Engineer: The starting design is a nanobody against a DUF2963 domain-containing protein from Candidatus Phytoplasma solani.

Target: MVRPLKTINNQRRIKKMQKAKEYQTINYQSDGKTINFIEEFDPSTDKPVKTTFYQSDGTTVDYISEFDPSTRKIVKVTNFQQDGTTVDSISDFDPSTGKKVKTINYRSDGTIIDIFNF

Starting nanobody: QVQLQESGGGLEQAGDSLRLSCAASGLTDDDSSTGWFRQAPGKEREFVAYIYWDGSFTYYTNSVKGRFTISRDNAKNTVYLQMNSLKPEDTAVYYCAREEAGEYGLGTGWYDYWGQGTQVTVSS

In silico complex, binder last:
Amino acid sequence: MVRPLKTINNQRRIKKMQKAKEYQTINYQSDGKTINFIEEFDPSTDKPVKTTFYQSDGTTVDYISEFDPSTRKIVKVTNFQQDGTTVDSISDFDPSTGKKVKTINYRSDGTIIDIFNF
Amino acid sequence: QVQLQESGGGLEQAGDSLRLSCAASGLTDDDSSTGWFRQAPGKEREFVAYIYWDGSFTYYTNSVKGRFTISRDNAKNTVYLQMNSLKPEDTAVYYCAREEAGEYGLGTGWYDYWGQGTQVTVSS
């Protein structure tokens, strides 16, 4: 039985049949090798829960979007500085309406620059 | 049914600007996100730009960051792709795509509606 061999091969048909961490797709940049972003899906709903966007090197995180599994609306965007690990900003969204409600901007030492409310 | 119509493509020289439009009609409403994709001859269709349904965030593939801007005009039910500092590498058929309301996904399989495409050709 070859269930573990069902890695994502641009054929998304099998993700509905499984509840494993293989519930993701990888989008590549124009060279077909360097990662652009990775989408992660809730196996029970087949909807996105998290998308990680990479910088041009395909390995350093640029920002992360997170989604409410029940409403399927975006709830959080975390932007990183050039290093891919230091938070630059966090934006929160209302899970019922999908509208942006707050952005907190950070210095590299983790202290707050400002808070923008919407 | 929802229908998407791209327009604004053409022949440009490197360094020029061009604005593409994606007009939607039918059952599309304001909680539908939009992506732009492009396909050059002999290549797979690639993601270019994305705008969340309320316009609150955007994403761009790295080769176009700083040169392309996606925007939306809800009164016209239209999404735009402003392409500045064009390069020969931007030559492709450009497609807009929309998700069904309340859904999110960036891969081509998540977009329910697609336009017919508009050709952009950039000469050196």

How does it sit?

Analyst: It has no reliably placed position on the target. Every structure and outcome here is computed, with nothing measured. Numbering runs sequentially along each chain, without an antibody scheme.

Engineer: What about tryptophan in place of Asp54 and isoleucine in place of Ser56, in CDR2?

Analyst: Neither original residue has a known partner. The mutant is a predicted loss and remains unplaced, so contacts cannot explain it.

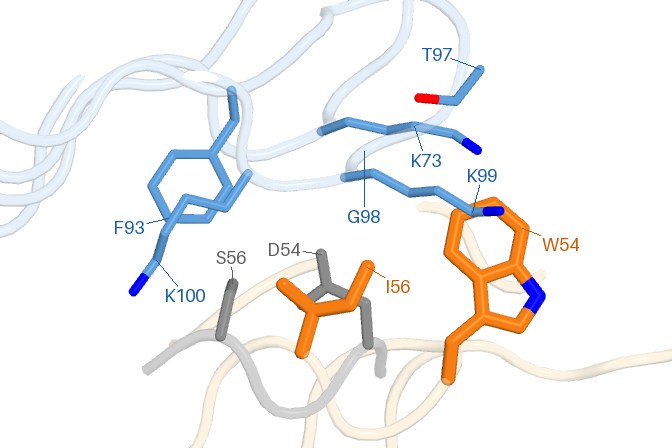
Positions 54 and 56 change near target Lys73, Phe93 and Gly98, with old side chains gray, new ones orange and target residues blue. Here and below, any dashes link polar atoms that lie close in one sampled model; the text goes by what most predictions agree on, which may be fewer bonds.

Engineer: In CDR3, take arginine in place of Tyr104, glutamate in place of Leu106, aspartate in place of Gly109 and leucine in place of Trp110.

Analyst: Their original contacts are equally uncertain. Another predicted loss follows, again without a settled pose, and no single mutation can be blamed.

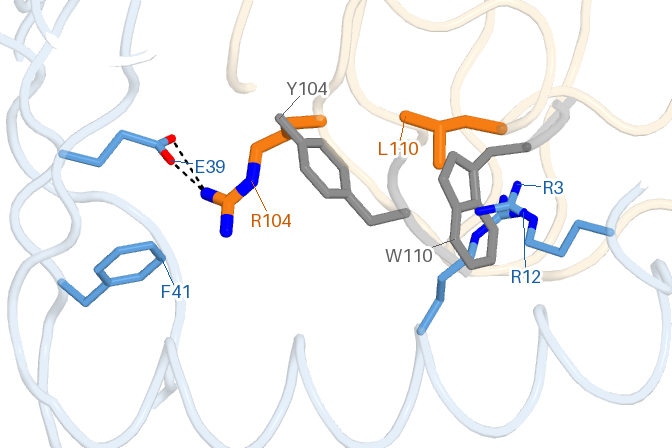
Arg104 and Leu110 appear near target Arg12, Glu39 and Phe41, with the old binder overlaid on the new pose.

Engineer: And just phenylalanine in place of Tyr104?

Analyst: The tyrosine has no dependable contacts. This is a predicted gain and becomes the running best. The nanobody now docks, with Phe104 against target Pro48 and Phe67. That nonpolar patch probably suits a ring with no hydroxyl to bury.

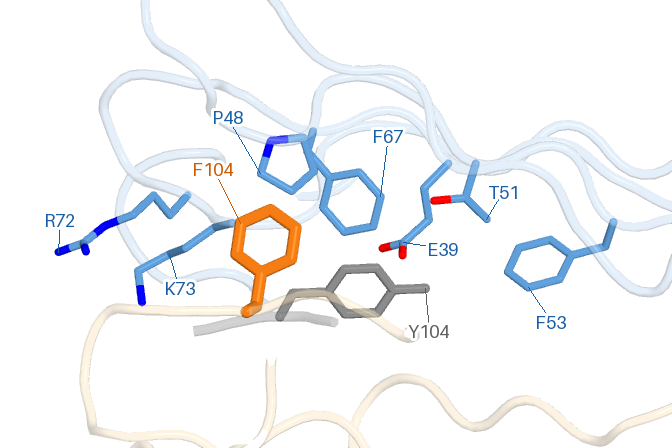
Phenylalanine replaces Tyr104 near target Pro48 and Phe67.

Engineer: Serine in place of Gly109?

Analyst: The glycine grazes target Lys16. The result is a predicted loss, and the docking becomes uncertain. In this setting, the loop may rely on glycine's flexibility.

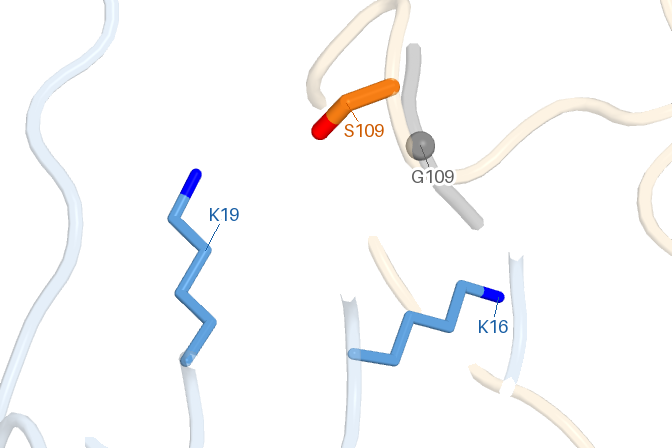
Serine replaces Gly109 near target Lys16 and Lys19.

Engineer: How does lysine in place of Ser56 fare?

Analyst: The serine hydrogen-bonds to the backbone of target Gly98. Replacing it brings a predicted loss, with no clear pose. A long, charged side chain probably cannot reproduce that short-range bond.

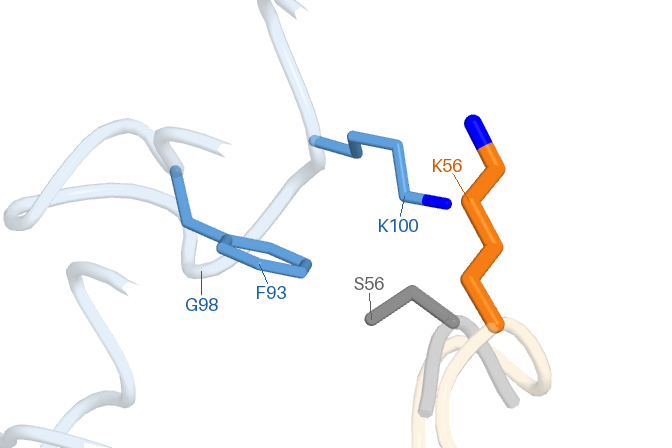
Lysine replaces Ser56 near target Gly98 and Lys100.

Engineer: Alanine in place of Gly105, in CDR3?

Analyst: Gly105 only brushes target Glu39. This too is a predicted loss, leaving the placement unresolved. Even a methyl group may crowd the loop or restrict its turn.

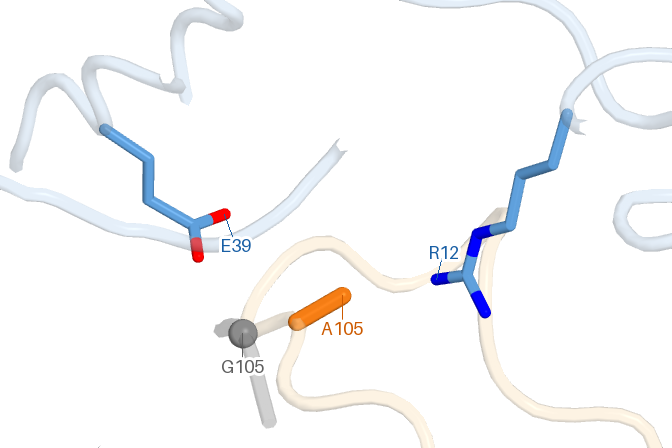
Alanine replaces Gly105 near target Arg12 and Glu39.

Engineer: Glutamine in place of Tyr111?

Analyst: Tyr111 hydrogen-bonds through its backbone to target Arg12. The mutant shows a predicted loss and no firm docking. Glutamine has the same backbone, so perhaps the ring helps hold the loop in shape.

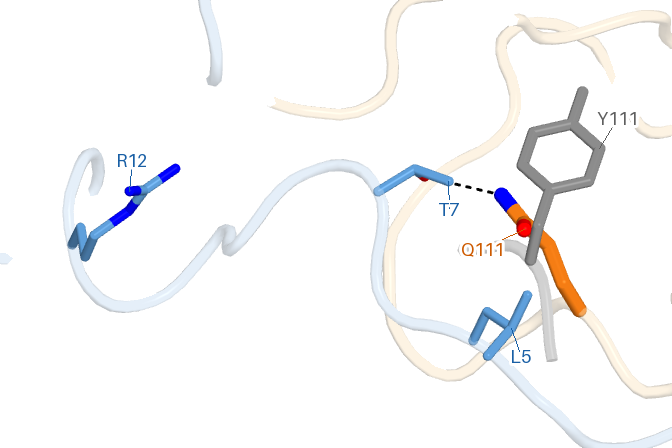
Glutamine replaces Tyr111 near target Leu5, Thr7 and Arg12.

Engineer: Consider tyrosine in place of Phe57, isoleucine in place of Thr58, arginine in place of Glu100 and isoleucine in place of Tyr113.

Analyst: Phe57 rests on target Ile74 and Val77, Glu100 skims target Asn9, and the other two lack steady partners. Together they give a predicted loss and an uncertain pose. Disturbed nonpolar packing at 57 is one possible cause among several.

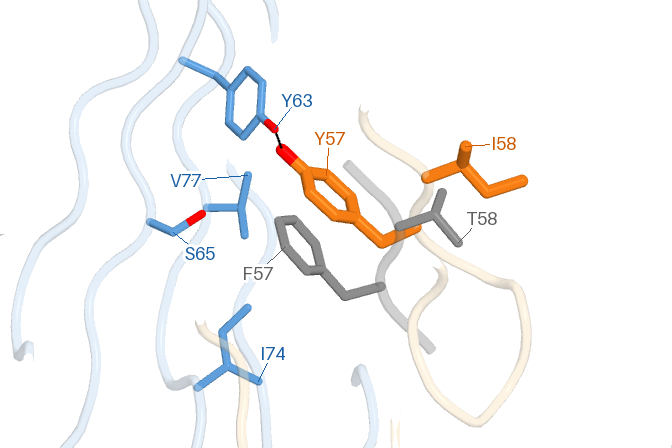
Tyr57 and Ile58 appear with target Tyr63, Ser65, Ile74 and Val77.

Engineer: What about serine in place of Thr58?

Analyst: The threonine makes no lasting target contact. The prediction is essentially unchanged, so the running best stays. Ser58 merely grazes target Tyr63, apparently too lightly to matter.

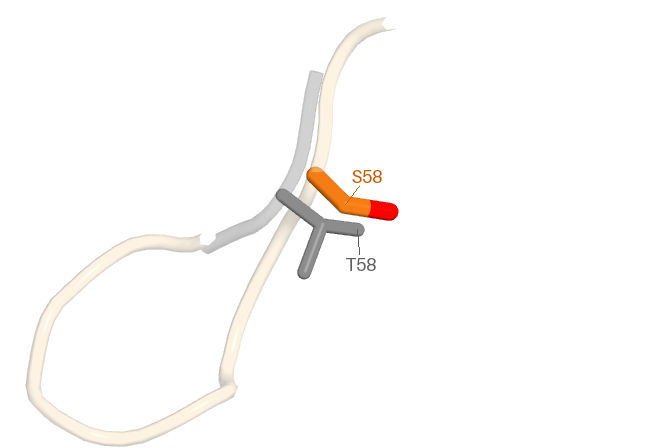
Serine replaces Thr58, with no target residue close enough to draw.

Engineer: Lysine in place of Tyr52, also in CDR2?

Analyst: The tyrosine lies against target Lys73, Ile74 and Gly98 and hydrogen-bonds to the Ile74 backbone. It is a predicted loss, and the pose is no longer dependable. Lysine gives up the flat ring and may be repelled by target Arg72 and Lys73.

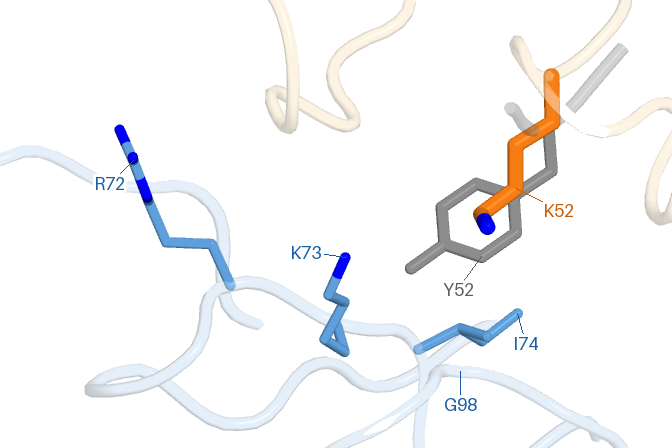
Lysine replaces Tyr52 near target Arg72, Lys73 and Ile74.

Engineer: Glutamate in place of Gly107?

Analyst: This CDR3 glycine makes a backbone hydrogen bond to target Glu39. A large predicted loss results, with no stable placement. The mutation likely puts bulk and negative charge beside that acidic partner.

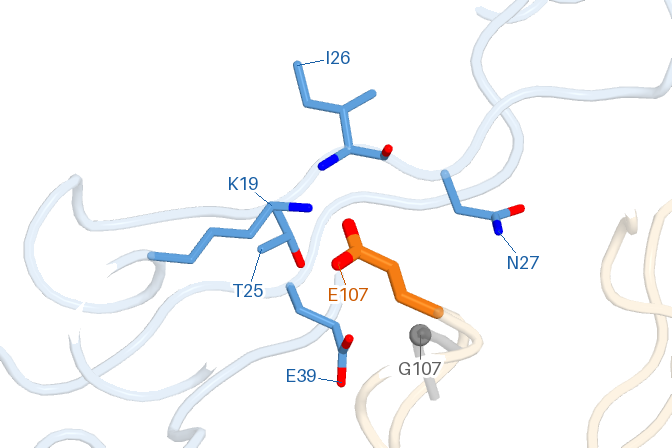
Glu107 appears near target Asn27 and Glu39, with the mutant overlaid on the earlier pose.

Engineer: Now combine phenylalanine in place of Tyr52, asparagine in place of Tyr59, serine in place of Gly109 and phenylalanine in place of Trp110.

Analyst: Tyr52 and Gly109 sit as before. Tyr59 lies on target Phe53 and Tyr63. Trp110 contacts target Lys16, Phe41 and Pro48, with a backbone hydrogen bond to Lys16. The combination is a large predicted gain, and all four carry forward.

The pose shifts. Phe52 brushes target Arg72 and Lys73, Asn59 keeps target Phe53 and hydrogen-bonds to target Ser65, Ser109 grazes target Arg12, and Phe110 rests on target Phe41. Framework Lys43, Glu44 and Glu46 reach the target's Gln29–Ser30 loop, while framework Asn62 loses its bond to target Tyr54. The broader footing may explain the gain, but no mutation earns individual credit. Ser109 was unfavorable alone, so its setting seems to matter.

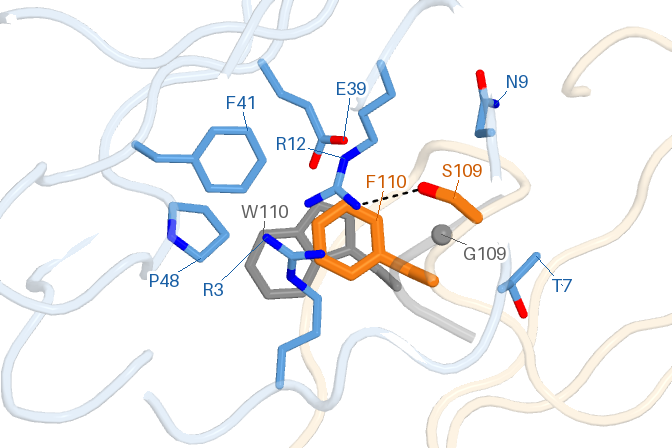
Phe110 and Ser109 appear near target Arg12, Phe41 and Pro48.

Engineer: On this background, serine in place of Thr58?

Analyst: Thr58 still has no steady partner. This time it is a predicted gain, and the running best takes it. Ser58 makes no lasting contact either, but binder Phe52 settles onto target Phe67, while binder Phe57 trades Phe67 for target Val77. The effect is probably indirect, through CDR2's shape.

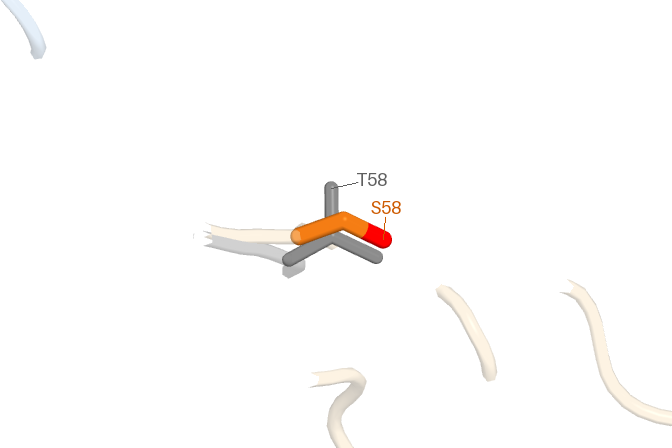
Serine replaces Thr58, with no target residue within drawing range.

Engineer: Tyrosine in place of Phe57, with phenylalanine in place of Leu106?

Analyst: Phe57 covers target Ile74, Val77 and Phe93. Leu106 nestles among target Phe37, Glu39, Thr51 and Phe53, its backbone bonded to Glu39. The pair yields a predicted loss. Tyr57 drops Phe93 and hydrogen-bonds to target Ser65, which binder Asn59 relinquishes. Phe106 trades Phe53 for target Phe67, and binder Glu103 gains a salt bridge to target Lys47. Poorer nonpolar fit at either position could outweigh the new bonds.

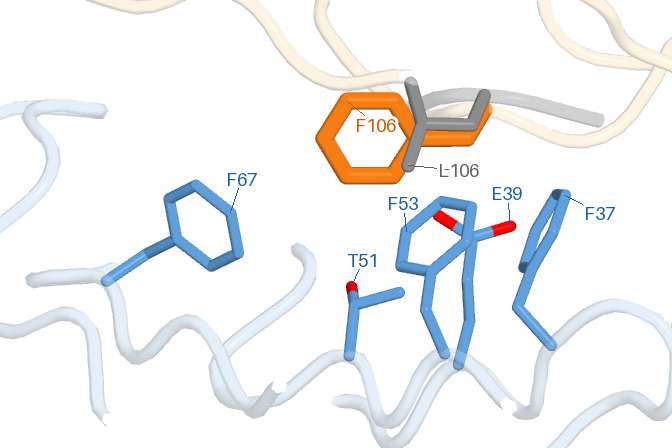
Phenylalanine replaces Leu106 among target Phe37, Glu39, Phe53 and Phe67.

Engineer: Take serine in place of Phe52, glycine in place of Ala101, arginine in place of Glu103 and leucine in place of Phe110.

Analyst: Phe52 touches target Phe67, and Ala101 has no steady partner. Glu103 forms a salt bridge with target Lys6 and a hydrogen bond with target Asn10. Phe110 meets target Lys6, Arg13 and Phe41. The predicted loss is large, and the docking becomes unreliable. Removing two rings or reversing a charge near a lysine could each contribute.

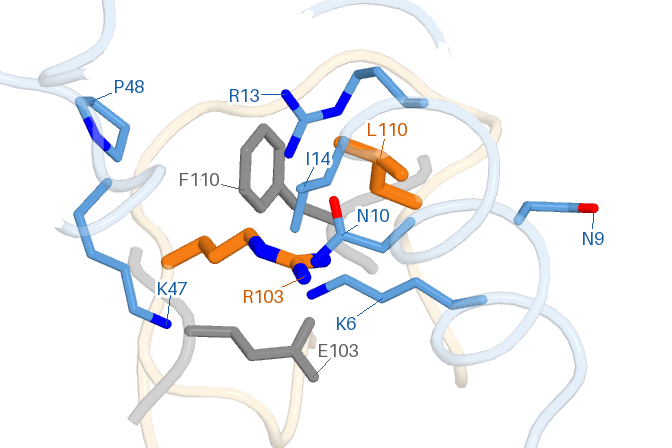
Arg103 and Leu110 appear near target Lys6, Asn10 and Arg13, with the mutant overlaid on the earlier pose.

Engineer: Tyrosine in place of Phe110, alone?

Analyst: That ring sits against target Lys6, Arg13 and Phe41. One added hydroxyl causes a large predicted loss and leaves no trustworthy pose. Tryptophan fitted in the earlier arrangement, so size alone is an unlikely cause. The ring's tip may have no room here for a polar group.

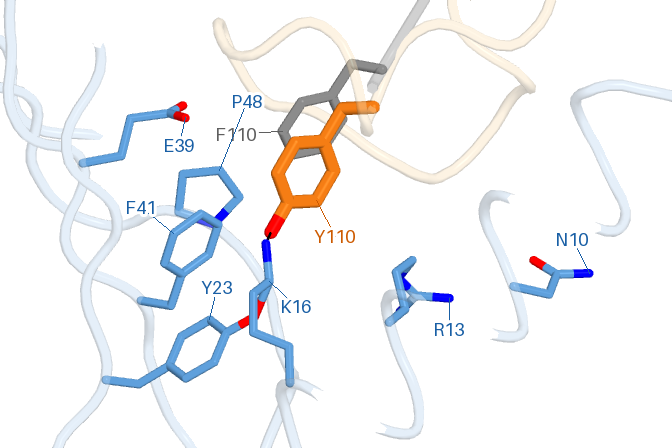
Tyrosine replaces Phe110 near target Arg13, Glu39 and Phe41.

Engineer: Tyrosine in place of Asn59, with threonine in place of Glu103?

Analyst: Asn59 touches target Phe53 and bonds to target Ser65, while Glu103 holds target Lys6 and Asn10. This mutant earns a predicted gain and becomes the running best. The restored Tyr59 keeps both partners and adds packing against Ser65 and target Tyr63. Thr103 only skims target Lys47 and Pro48. Binder Phe52 picks up target Ile74, and binder Gly107 loses its bond to target Glu39. Wider aromatic packing plausibly outweighs the lost bonds, though neither mutation is isolated.

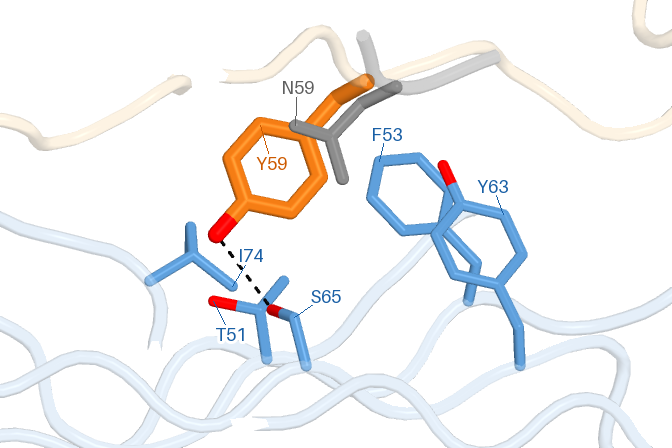
Tyrosine replaces Asn59 near target Phe53, Tyr63 and Ser65.

Engineer: Which design is best overall?

Analyst: That one, with a confidently modelled interface and a large predicted gain over the start. It differs from the start at Phe52, Ser58, Thr103, Phe104, Ser109 and Phe110.

Its sequence: QVQLQESGGGLEQAGDSLRLSCAASGLTDDDSSTGWFRQAPGKEREFVAYIFWDGSFSYYTNSVKGRFTISRDNAKNTVYLQMNSLKPEDTAVYYCAREEAGTFGLGTSFYDYWGQGTQVTVSS

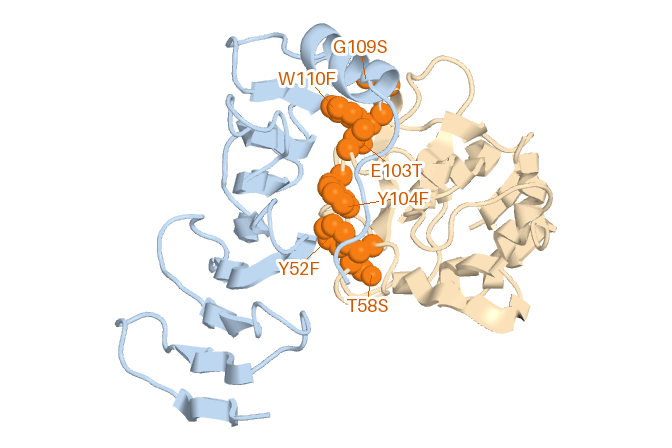
The final complex shows the target in pale blue, the binder in pale orange and side chains changed from the start as orange spheres.

Engineer: What does this target want from a binder?

Analyst: The predictions favor nonpolar side chains across its strands. In CDR3, Phe104 covers target Pro48 and Phe67, Leu106 meets target Phe37 and Phe53, and Phe110 meets target Phe41. In CDR2, Phe52 and Phe57 share target Ile74, while Tyr59 offers a ring for target Phe53 and Tyr63 and a hydrogen bond for target Ser65.

Charges pair up around this core: binder Asp31, Asp54, Asp112 and Lys65 with target Arg72, Lys73, Arg13 and Asp62, respectively. The framework adds Phe47 against target Phe37 and Phe53, and a hold on the target's Gln29–Ser30 loop.

The predictions also favor keeping the binder's glycines at 105 and 107, Tyr111, and serines at 56 and 58. They disfavor tyrosine at 104 or 110, lysine at 52 or 56 and glutamate at 107. Mutations at 58 and 109 depend on their surroundings, so they need judging afresh whenever the pose shifts.